Q: The target is a bacterial STAS/SEC14 domain-containing protein, and the binder is a nanobody.

Target sequence: MPFKHIVDEEKNIVVLKAKGNVTVMEIISEIQVAISTKRGAGIERRLIDMTEQEFTYNLEDAQKVLKMMNISANVLSSKKIAILFKEIPDSFEFGKLKSLLKSSTLEIEFFTDKVKAAQFLSKPSPKK

Starting nanobody: EVQLVESGGGLVQAGGSLRLSCVASGINISDHYMAWYRQPPGNERDWVATIYRDDTLDADSVKGRFTVSRDNAKNTLYLQMNSLEPEDTATYYCWDYHADIWGQGTLVTVSS

The two are predicted to dock like this:
């Protein structure tokens, strides 16, 4: 209910749109459900639309979400994840959060511009 | 045949500890995404904790009290449960994503 989920196998993309403000536990629960049901398994590109979200997460909660996103990407074989926000709060240091990512084949990037997010997703991942 | 078998459940007083084991046979679980779930009497199965390689994550309801771990040499997943409370009473299941199988469960009863 807190998410709209679209799997487009022809375009090799999963679109996940958060409906309004979602909690850290709702995000983690959605990721756990995707893993347990293998929803979108093998789909390489993901757009996570958080444009209705007002950021109030503390650093610990954000780290927990990013850890779960990294786990899910490896399990579900994702290669590129674009996370789209309405605006990025100055109080969050997204560079520090991205340092929690350990996969050399996974690219996660943050955007406030839908066109730039689409351009990022359309580029092939580095080989390796 | 691929199997997961839980053990270590039982009756324990509030404040006590238990260590659950989930022994896998027929598969090597060393790199697997695995999780513990619990089903309280008359309720739905709830996620407890997840392990993938060296990374772990636990539900807020058990944060700081339960620790998931894995011994690759014994092909076994563990759940160390400390500071147990009556609300922890449930049948505990292990689950392996890659084989998509569940164990049969082990009952934990926490008395006041």
């Amino acid at each position: 209910m807190p998410f709209k989920h679209i799997v487009d196998e022809e375009k090799n993309i999963v679109v996940l749109k958060a409906k309004g403000n979602v909690t850290v536990m709702e995000i983690i629960s959605e990721i756990q459900v995707a893993i347990s049901t293998k929803r979108g398994a093998g789909i390489e590109r993901r757009l996570i639309d958080m444009t209705e979200q007002e950021f109030t997460y503390n650093l610990e909660d954000a780290q927990k979400v990013l850890k779960m996103m990294n786990i899910s990407a490896n399990v579900l074989s994702s290669k590129k994840i674009a996370i789209l926000f309405k605006e990025i709060p100055d109080s969050f240091e997204f560079g520090k959060l991205k340092s929690l990512l350990k996969s050399s084949t996974l690219e996660i990037e943050f955007f406030t511009d839908k066109v730039k997010a689409a351009q990022f997703l359309s580029k092939p991942s580095p080989k390796k | 045949e691929v199997q997961l078998v839980e053990s270590g459940g039982g009756l324990v007083q509030a404040g006590g500890s238990l260590r659950l084991s989930c022994v896998a046979s027929g598969i090597n679980i060393s790199d697997h995404y695995m999780a513990w779930y619990r089903q309280p009497p008359g309720n739905e199965r709830d996620w407890v904790a997840t392990i993938y390689r060296d990374d772990t994550l636990d539900a807020d309801s058990v944060k700081g009290r339960f620790t998931v771990s894995r011994d690759n040499a014994k092909n076994t997943l563990y759940l160390q449960m400390n500071s147990l409370e009556p609300e922890d009473t449930a049948t505990y299941y292990c689950w392996d994503y890659h084989a998509d199988i569940w164990g049969q469960g082990t009952l934990v009863t926490v008395s006041s």

How does this design sit on the target?

A: Every structure and every verdict on binding here comes from prediction, not measurement. Numbering runs sequentially along each chain, without an antibody scheme.

The nanobody lies against two helical stretches of the target. Its Tyr33 in CDR1 and framework Tyr37 hydrogen-bond to target Gln32, while framework Trp47 rests on target Ile28 and Gln32. CDR2 runs along target Lys64, Lys67, Met68 and Ile71. From CDR3, Trp95 meets target Ser36, and Tyr97 lies against target Ile35, Lys38 and Val75.

Q: What does mutating the nanobody with Tyr33Ala/Tyr52Pro/Tyr97Phe do?

A: It scores below the starting design. Alanine cannot make Tyr33's hydrogen bond, proline replaces the CDR2 ring that touched target Ile71 and Asn74, and position 97 loses its hydroxyl. The variant cannot be placed reliably, so its contacts are unknown.

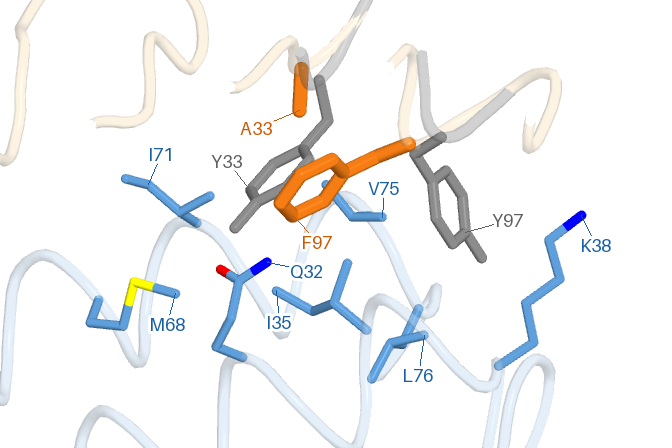
Tyr97Phe and Tyr33Ala laid onto the earlier pose near target Gln32, Ile35 and Ile71, with old side chains gray, new ones orange and target residues blue. These views use one predicted model apiece and draw its polar contacts as dashes; a bond that most other predictions lack is treated as absent in the text.

Q: What about Tyr52Ile/Asp58Tyr/Tyr97Asp?

A: The calculation disfavors it and gives no dependable pose. Asp58 in CDR2 had a backbone hydrogen bond with target Lys64. Aspartate at 97 would put a charge beside the target's nonpolar Ile35 and Val75, which may be part of the cost.

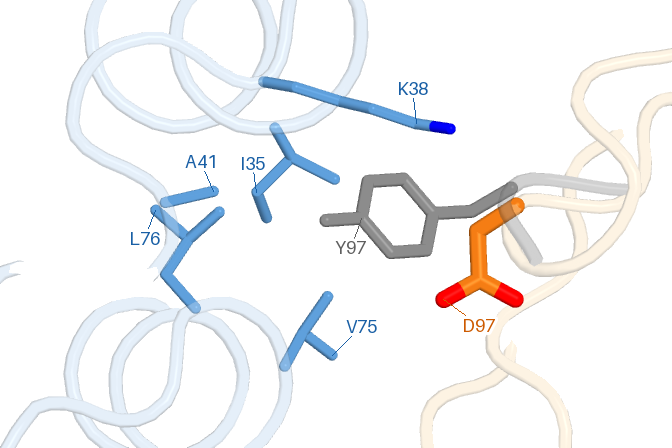
Tyr97Asp on the earlier pose, near target Ile35, Lys38 and Val75.

Q: And Trp95His/Tyr97Gln/Asp100Glu, all in CDR3?

A: The predicted effect is negative. Two large aromatics become smaller and more polar, plausibly giving up packing, whereas Asp100 only grazed target Lys38. The new arrangement is uncertain.

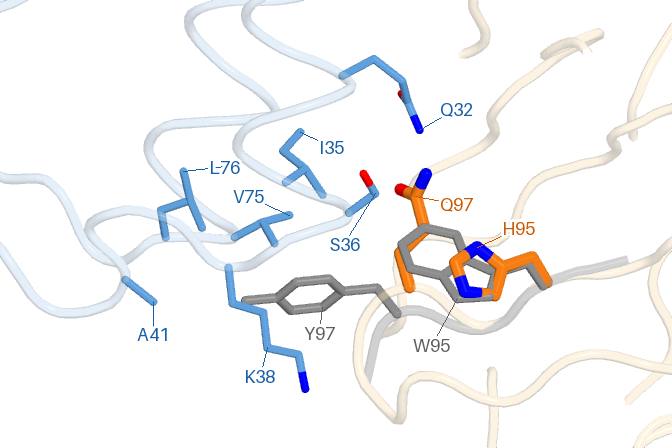
Tyr97Gln and Trp95His on the earlier pose, near target Ile35, Ser36 and Val75.

Q: How does Leu57Trp fare?

A: The modelled interaction gets weaker. This CDR2 leucine nestled against target Lys64 and Met68. Tryptophan may be too bulky there, though there is no reliable pose to confirm it.

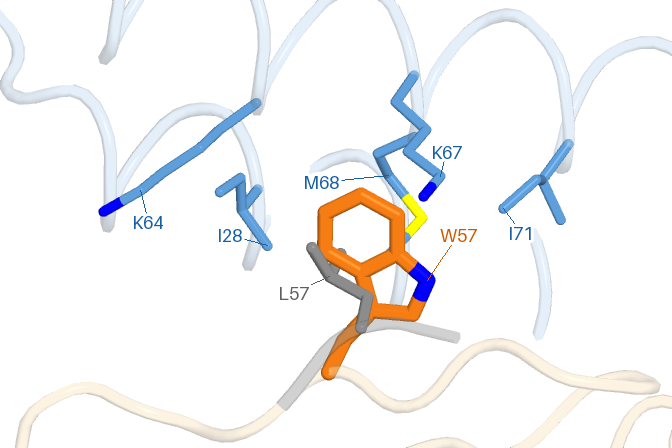
Leu57Trp with target Ile28, Lys64 and Met68.

Q: What happens with Thr50Met/Tyr52Leu/Tyr97Ile?

A: It is predicted to be harmful, and its placement is unresolved. Thr50 in CDR2 only brushed target Gln32. Both tyrosines lay on partly nonpolar surface, so perhaps aliphatic side chains cannot replace their flat rings, or perhaps methionine crowds the site.

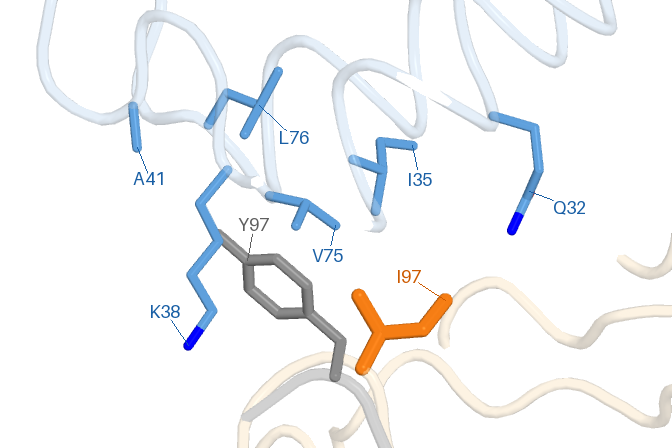
Tyr97Ile on the earlier pose, beside target Ile35, Lys38 and Val75.

Q: And Tyr52Phe/Asp58Thr/Asp100Leu?

A: This too scores below the start, which remains the working design. It removes a hydroxyl and the acids near target Lys64 and Lys38. Without a trustworthy pose, contacts cannot explain the result.

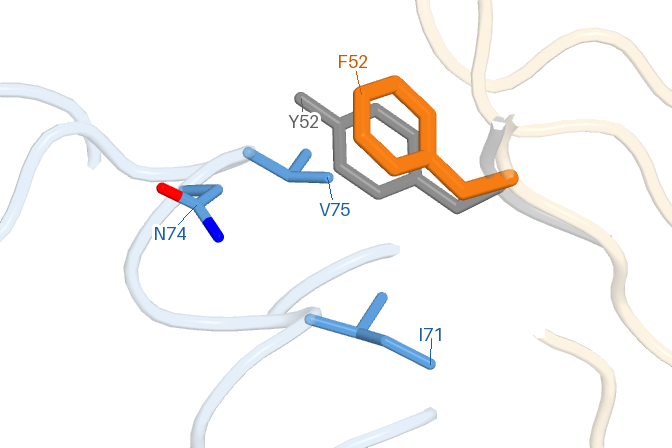
Tyr52Phe on the earlier pose, near target Ile71, Asn74 and Val75.

Q: What does Tyr33Asp/Tyr52Phe/Thr56Ser do?

A: It is favored by the calculation and becomes the working design. The pose shifts. Asp33 keeps only target Ile71 from the tyrosine's contacts, Phe52 lies across target Lys67, Met68 and Ile71, and CDR2 position 56 loses its backbone hydrogen bond with Lys67.

Elsewhere, binder Tyr37 gains a hydrogen bond to the backbone of target Gln32, and Trp47 reaches target Met25, while losses include the salt bridge from binder Asp60 to target Lys64. The new seating may suit the helices better, but no single mutation can be credited.

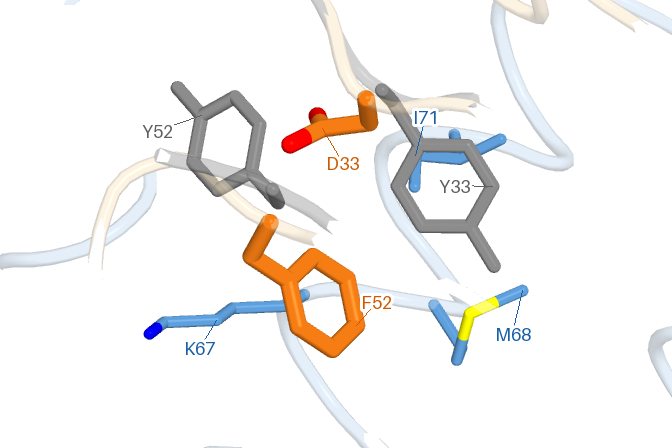
Tyr52Phe and Tyr33Asp near target Lys67, Met68 and Ile71, with the old binder laid onto the new pose.

Q: From there, what about Tyr97Asn?

A: Its predicted effect is negative. In the shifted pose, Tyr97 hydrogen-bonds to target Gln32 and covers Ile35 and Ile71. Asparagine retains Ile71 and adds a backbone hydrogen bond with target Asn74, but loses Gln32 and Ile35. Binder Thr50 also loses its hydrogen bond to Gln32, as does Tyr37 to that residue's backbone. Tyrosine's reach and ring both seem useful.

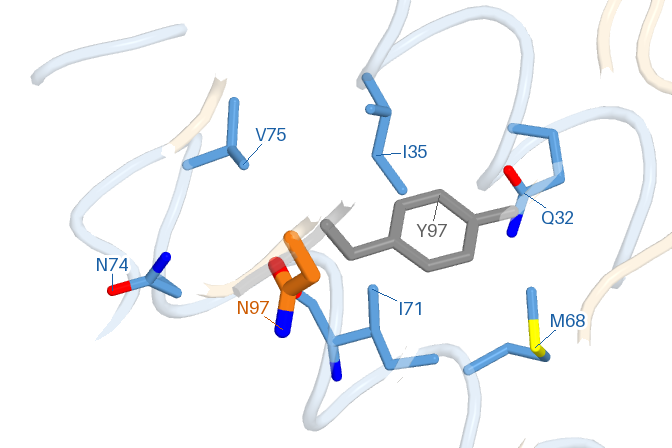
Tyr97Asn with target Gln32, Ile35, Ile71 and Asn74.

Q: And Phe52Tyr?

A: It scores far below the working design, with no reliable pose. The only addition is a hydroxyl, which suggests that the ring's seat against target Lys67, Met68 and Ile71 cannot take a polar extension at its tip.

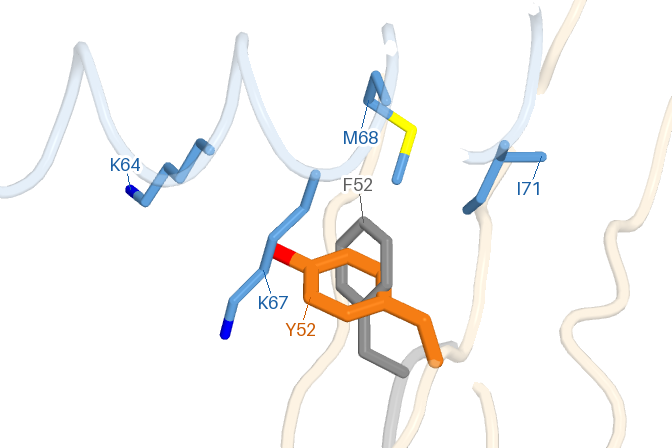
Phe52Tyr with target Lys67, Met68 and Ile71.

Q: How about Phe52Trp/Asp55Phe/Asp100Ile?

A: The modelled interaction gets much weaker, and the placement is uncertain. Isoleucine cannot keep the salt bridge that Asp100 now makes with target Lys38. In CDR2, tryptophan may overfill Phe52's site, and another ring replaces Asp55, which only skimmed target Lys64.

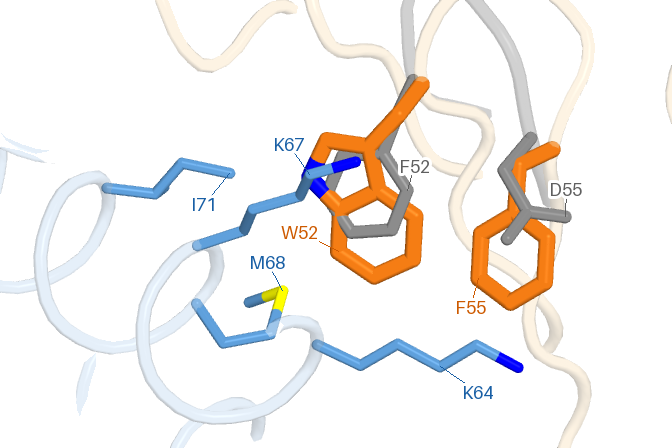
Phe52Trp and Asp55Phe on the earlier pose, near target Lys64, Lys67 and Ile71.

Q: What comes of Phe52Pro/Trp95Leu/Tyr97Gly?

A: The calculation strongly disfavors it and finds no convincing pose. Three interface aromatics go at once, including Trp95, which rested on target Ile35, Ser36 and Val75. Lost packing is a likely cause.

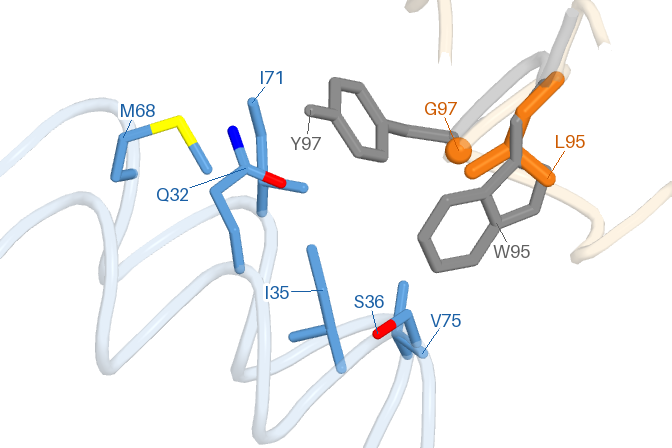
Tyr97Gly and Trp95Leu on the earlier pose, near target Gln32, Ile35 and Val75.

Q: And Asp33Leu/Tyr97Ser/Asp100Tyr?

A: It is predicted to be very harmful. Leucine could in principle suit Asp33's neighbor, target Ile71, but serine lacks Tyr97's reach, and tyrosine cannot form the salt bridge with target Lys38. The new contacts cannot be established.

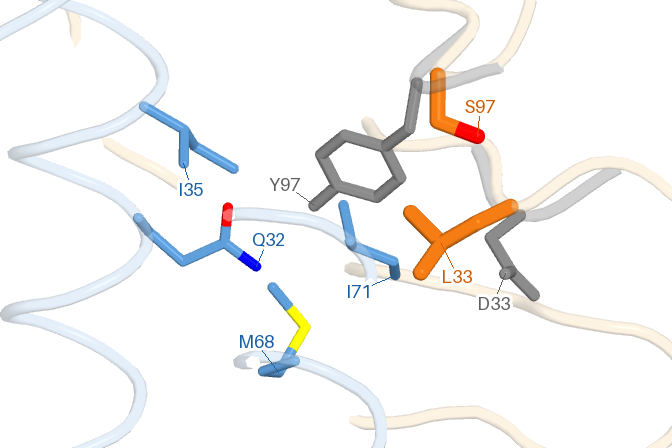
Tyr97Ser and Asp33Leu on the earlier pose, near target Gln32, Ile35 and Ile71.

Q: What does Asp58Glu do?

A: It scores above the working design and is carried forward. Either acid makes only glancing contact with target Met25, and binder Leu57 loses its contact with target Lys64. The contacts do not explain the gain.

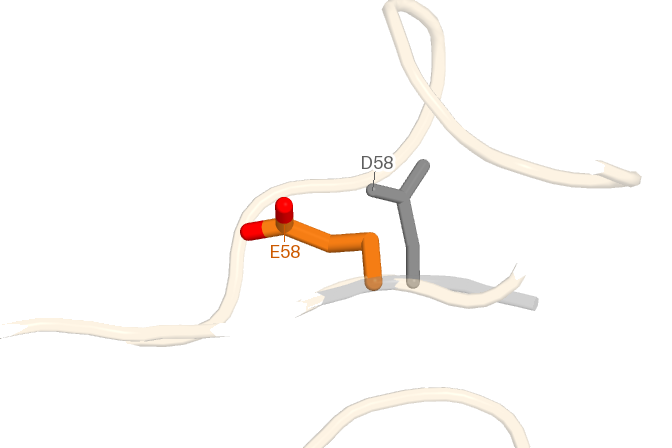
Asp58Glu, with no target residue close enough to be drawn.

Q: What about Asp33Ala/Tyr97Asn/Asp100Glu?

A: The predicted effect is strongly negative, and no pose is dependable. Tyr97Asn was already disfavored alone. Trimming position 33 beside target Ile71 and lengthening the acid paired with target Lys38 may add to the cost.

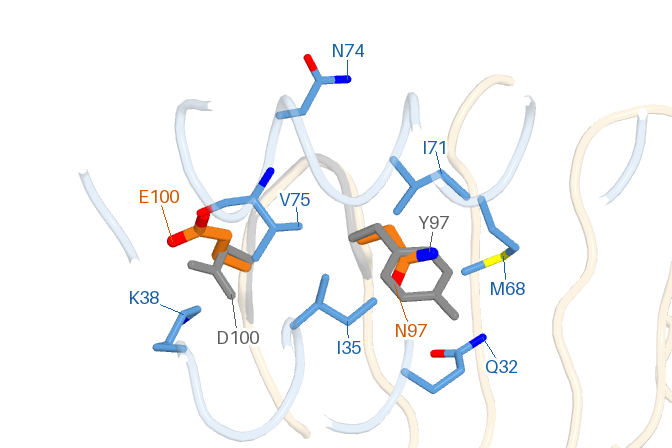
Tyr97Asn and Asp100Glu on the earlier pose, near target Gln32, Ile35 and Lys38.

Q: How does Phe52Thr/Ala59Glu/Trp95Phe fare?

A: The modelled interaction gets much stronger, making this the working design. Thr52 trades the ring's broad packing for contact and a hydrogen bond with target Lys67. Phe95 keeps target Ile35 and Val75 but leaves Ser36, where framework Arg45 now packs and makes a backbone hydrogen bond. Glu59 in CDR2, like the alanine, hardly reaches target Met25.

Binder Thr50 settles against target Met68, while it and Tyr37 each lose a hydrogen bond to target Gln32, and binder Asp100 loses its salt bridge. Smaller side chains at 52 and 95 may allow a closer fit, but the mutations' effects cannot be separated.

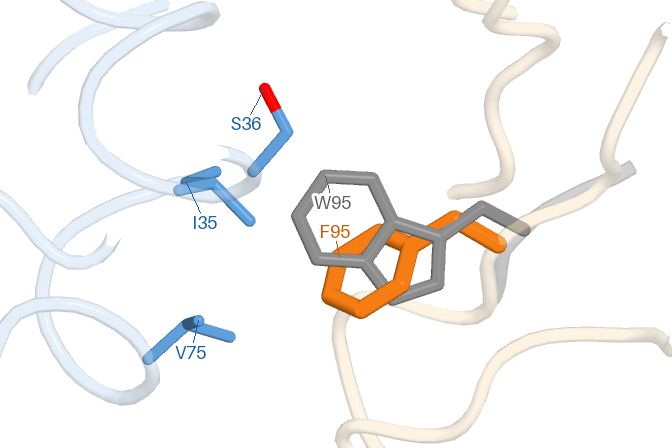
Trp95Phe with target Ile35, Ser36 and Val75.

Q: And Asp55Glu/Phe95Ser/Asp100Ser?

A: It scores far below the working design and cannot be placed with confidence. Asp55 now forms a salt bridge with target Lys67, which a longer acid might disturb. The serines would offer less surface where Phe95 met target Ile35 and Val75, and where Asp100 met Val75.

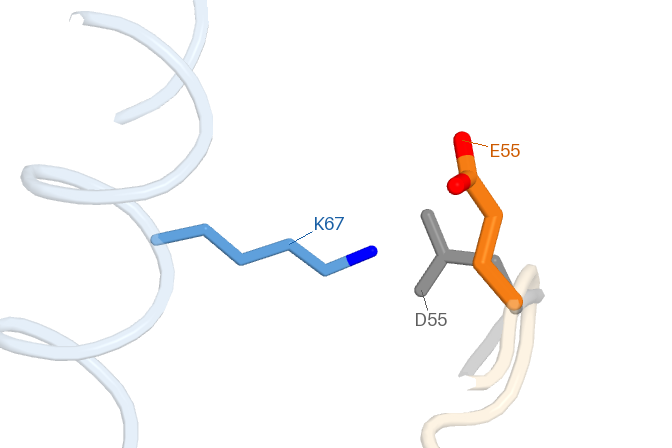
Asp55Glu on the earlier pose, beside target Lys67.

Q: What happens with Thr50Asp/Leu57Asn/Phe95Tyr?

A: It is heavily disfavored by the calculation, with its pose unresolved. Thr50 touched target Met68, Leu57 lay on target Met25, Ile28 and Met68, and Phe95 on target Ile35 and Val75. Each mutation adds polarity against nonpolar surface, a plausible shared penalty.

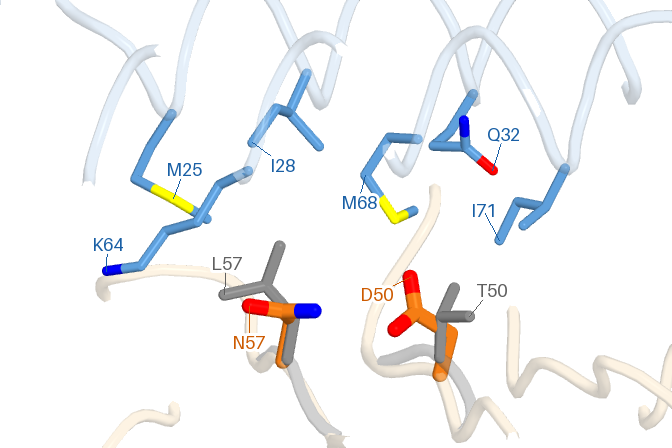
Leu57Asn and Thr50Asp on the earlier pose, near target Met25, Ile28 and Met68.

Q: Which design comes out best overall?

A: The one carrying Tyr33Asp/Tyr52Thr/Thr56Ser/Asp58Glu/Ala59Glu/Trp95Phe. It scores far above the start, and its interface is predicted with confidence.

Its sequence: EVQLVESGGGLVQAGGSLRLSCVASGINISDHDMAWYRQPPGNERDWVATITRDDSLEEDSVKGRFTVSRDNAKNTLYLQMNSLEPEDTATYYCFDYHADIWGQGTLVTVSS

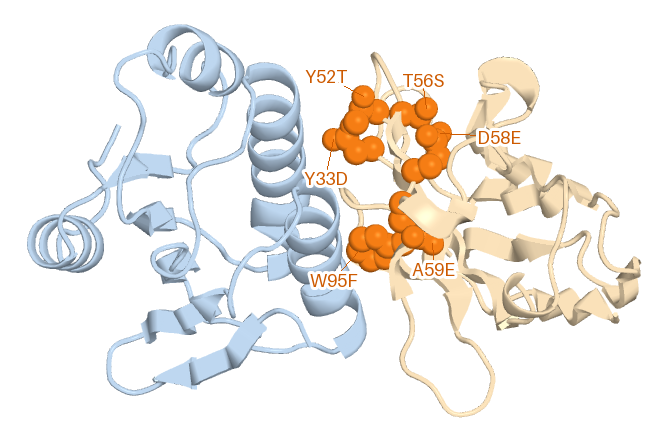
The whole final complex, with the target pale blue, the binder pale orange and side chains that differ from the start as orange spheres.

Q: So what does this target want from a binder?

A: The predictions favor nonpolar cover for its helices, with hydrogen bonds alongside. Binder Trp47 and Leu57 cover target Met25 and Ile28, and Phe95 covers target Ile35 and Val75. Tyr97 combines packing on target Ile35 and Ile71 with a hydrogen bond to Gln32, and every variant replacing it scores lower. Framework Tyr37 and Arg45 hold target Gln32 and Ser36, while small, polar Thr52 and acidic Asp55 engage target Lys67. Glutamate is preferred to aspartate at binder position 58, for unclear reasons.

Single mutations argue against tryptophan at 57, asparagine at 97 and, in the shifted pose, tyrosine at 52. Less directly, the combined variants suggest avoiding a charge at 50 and polar side chains at 57 or 95.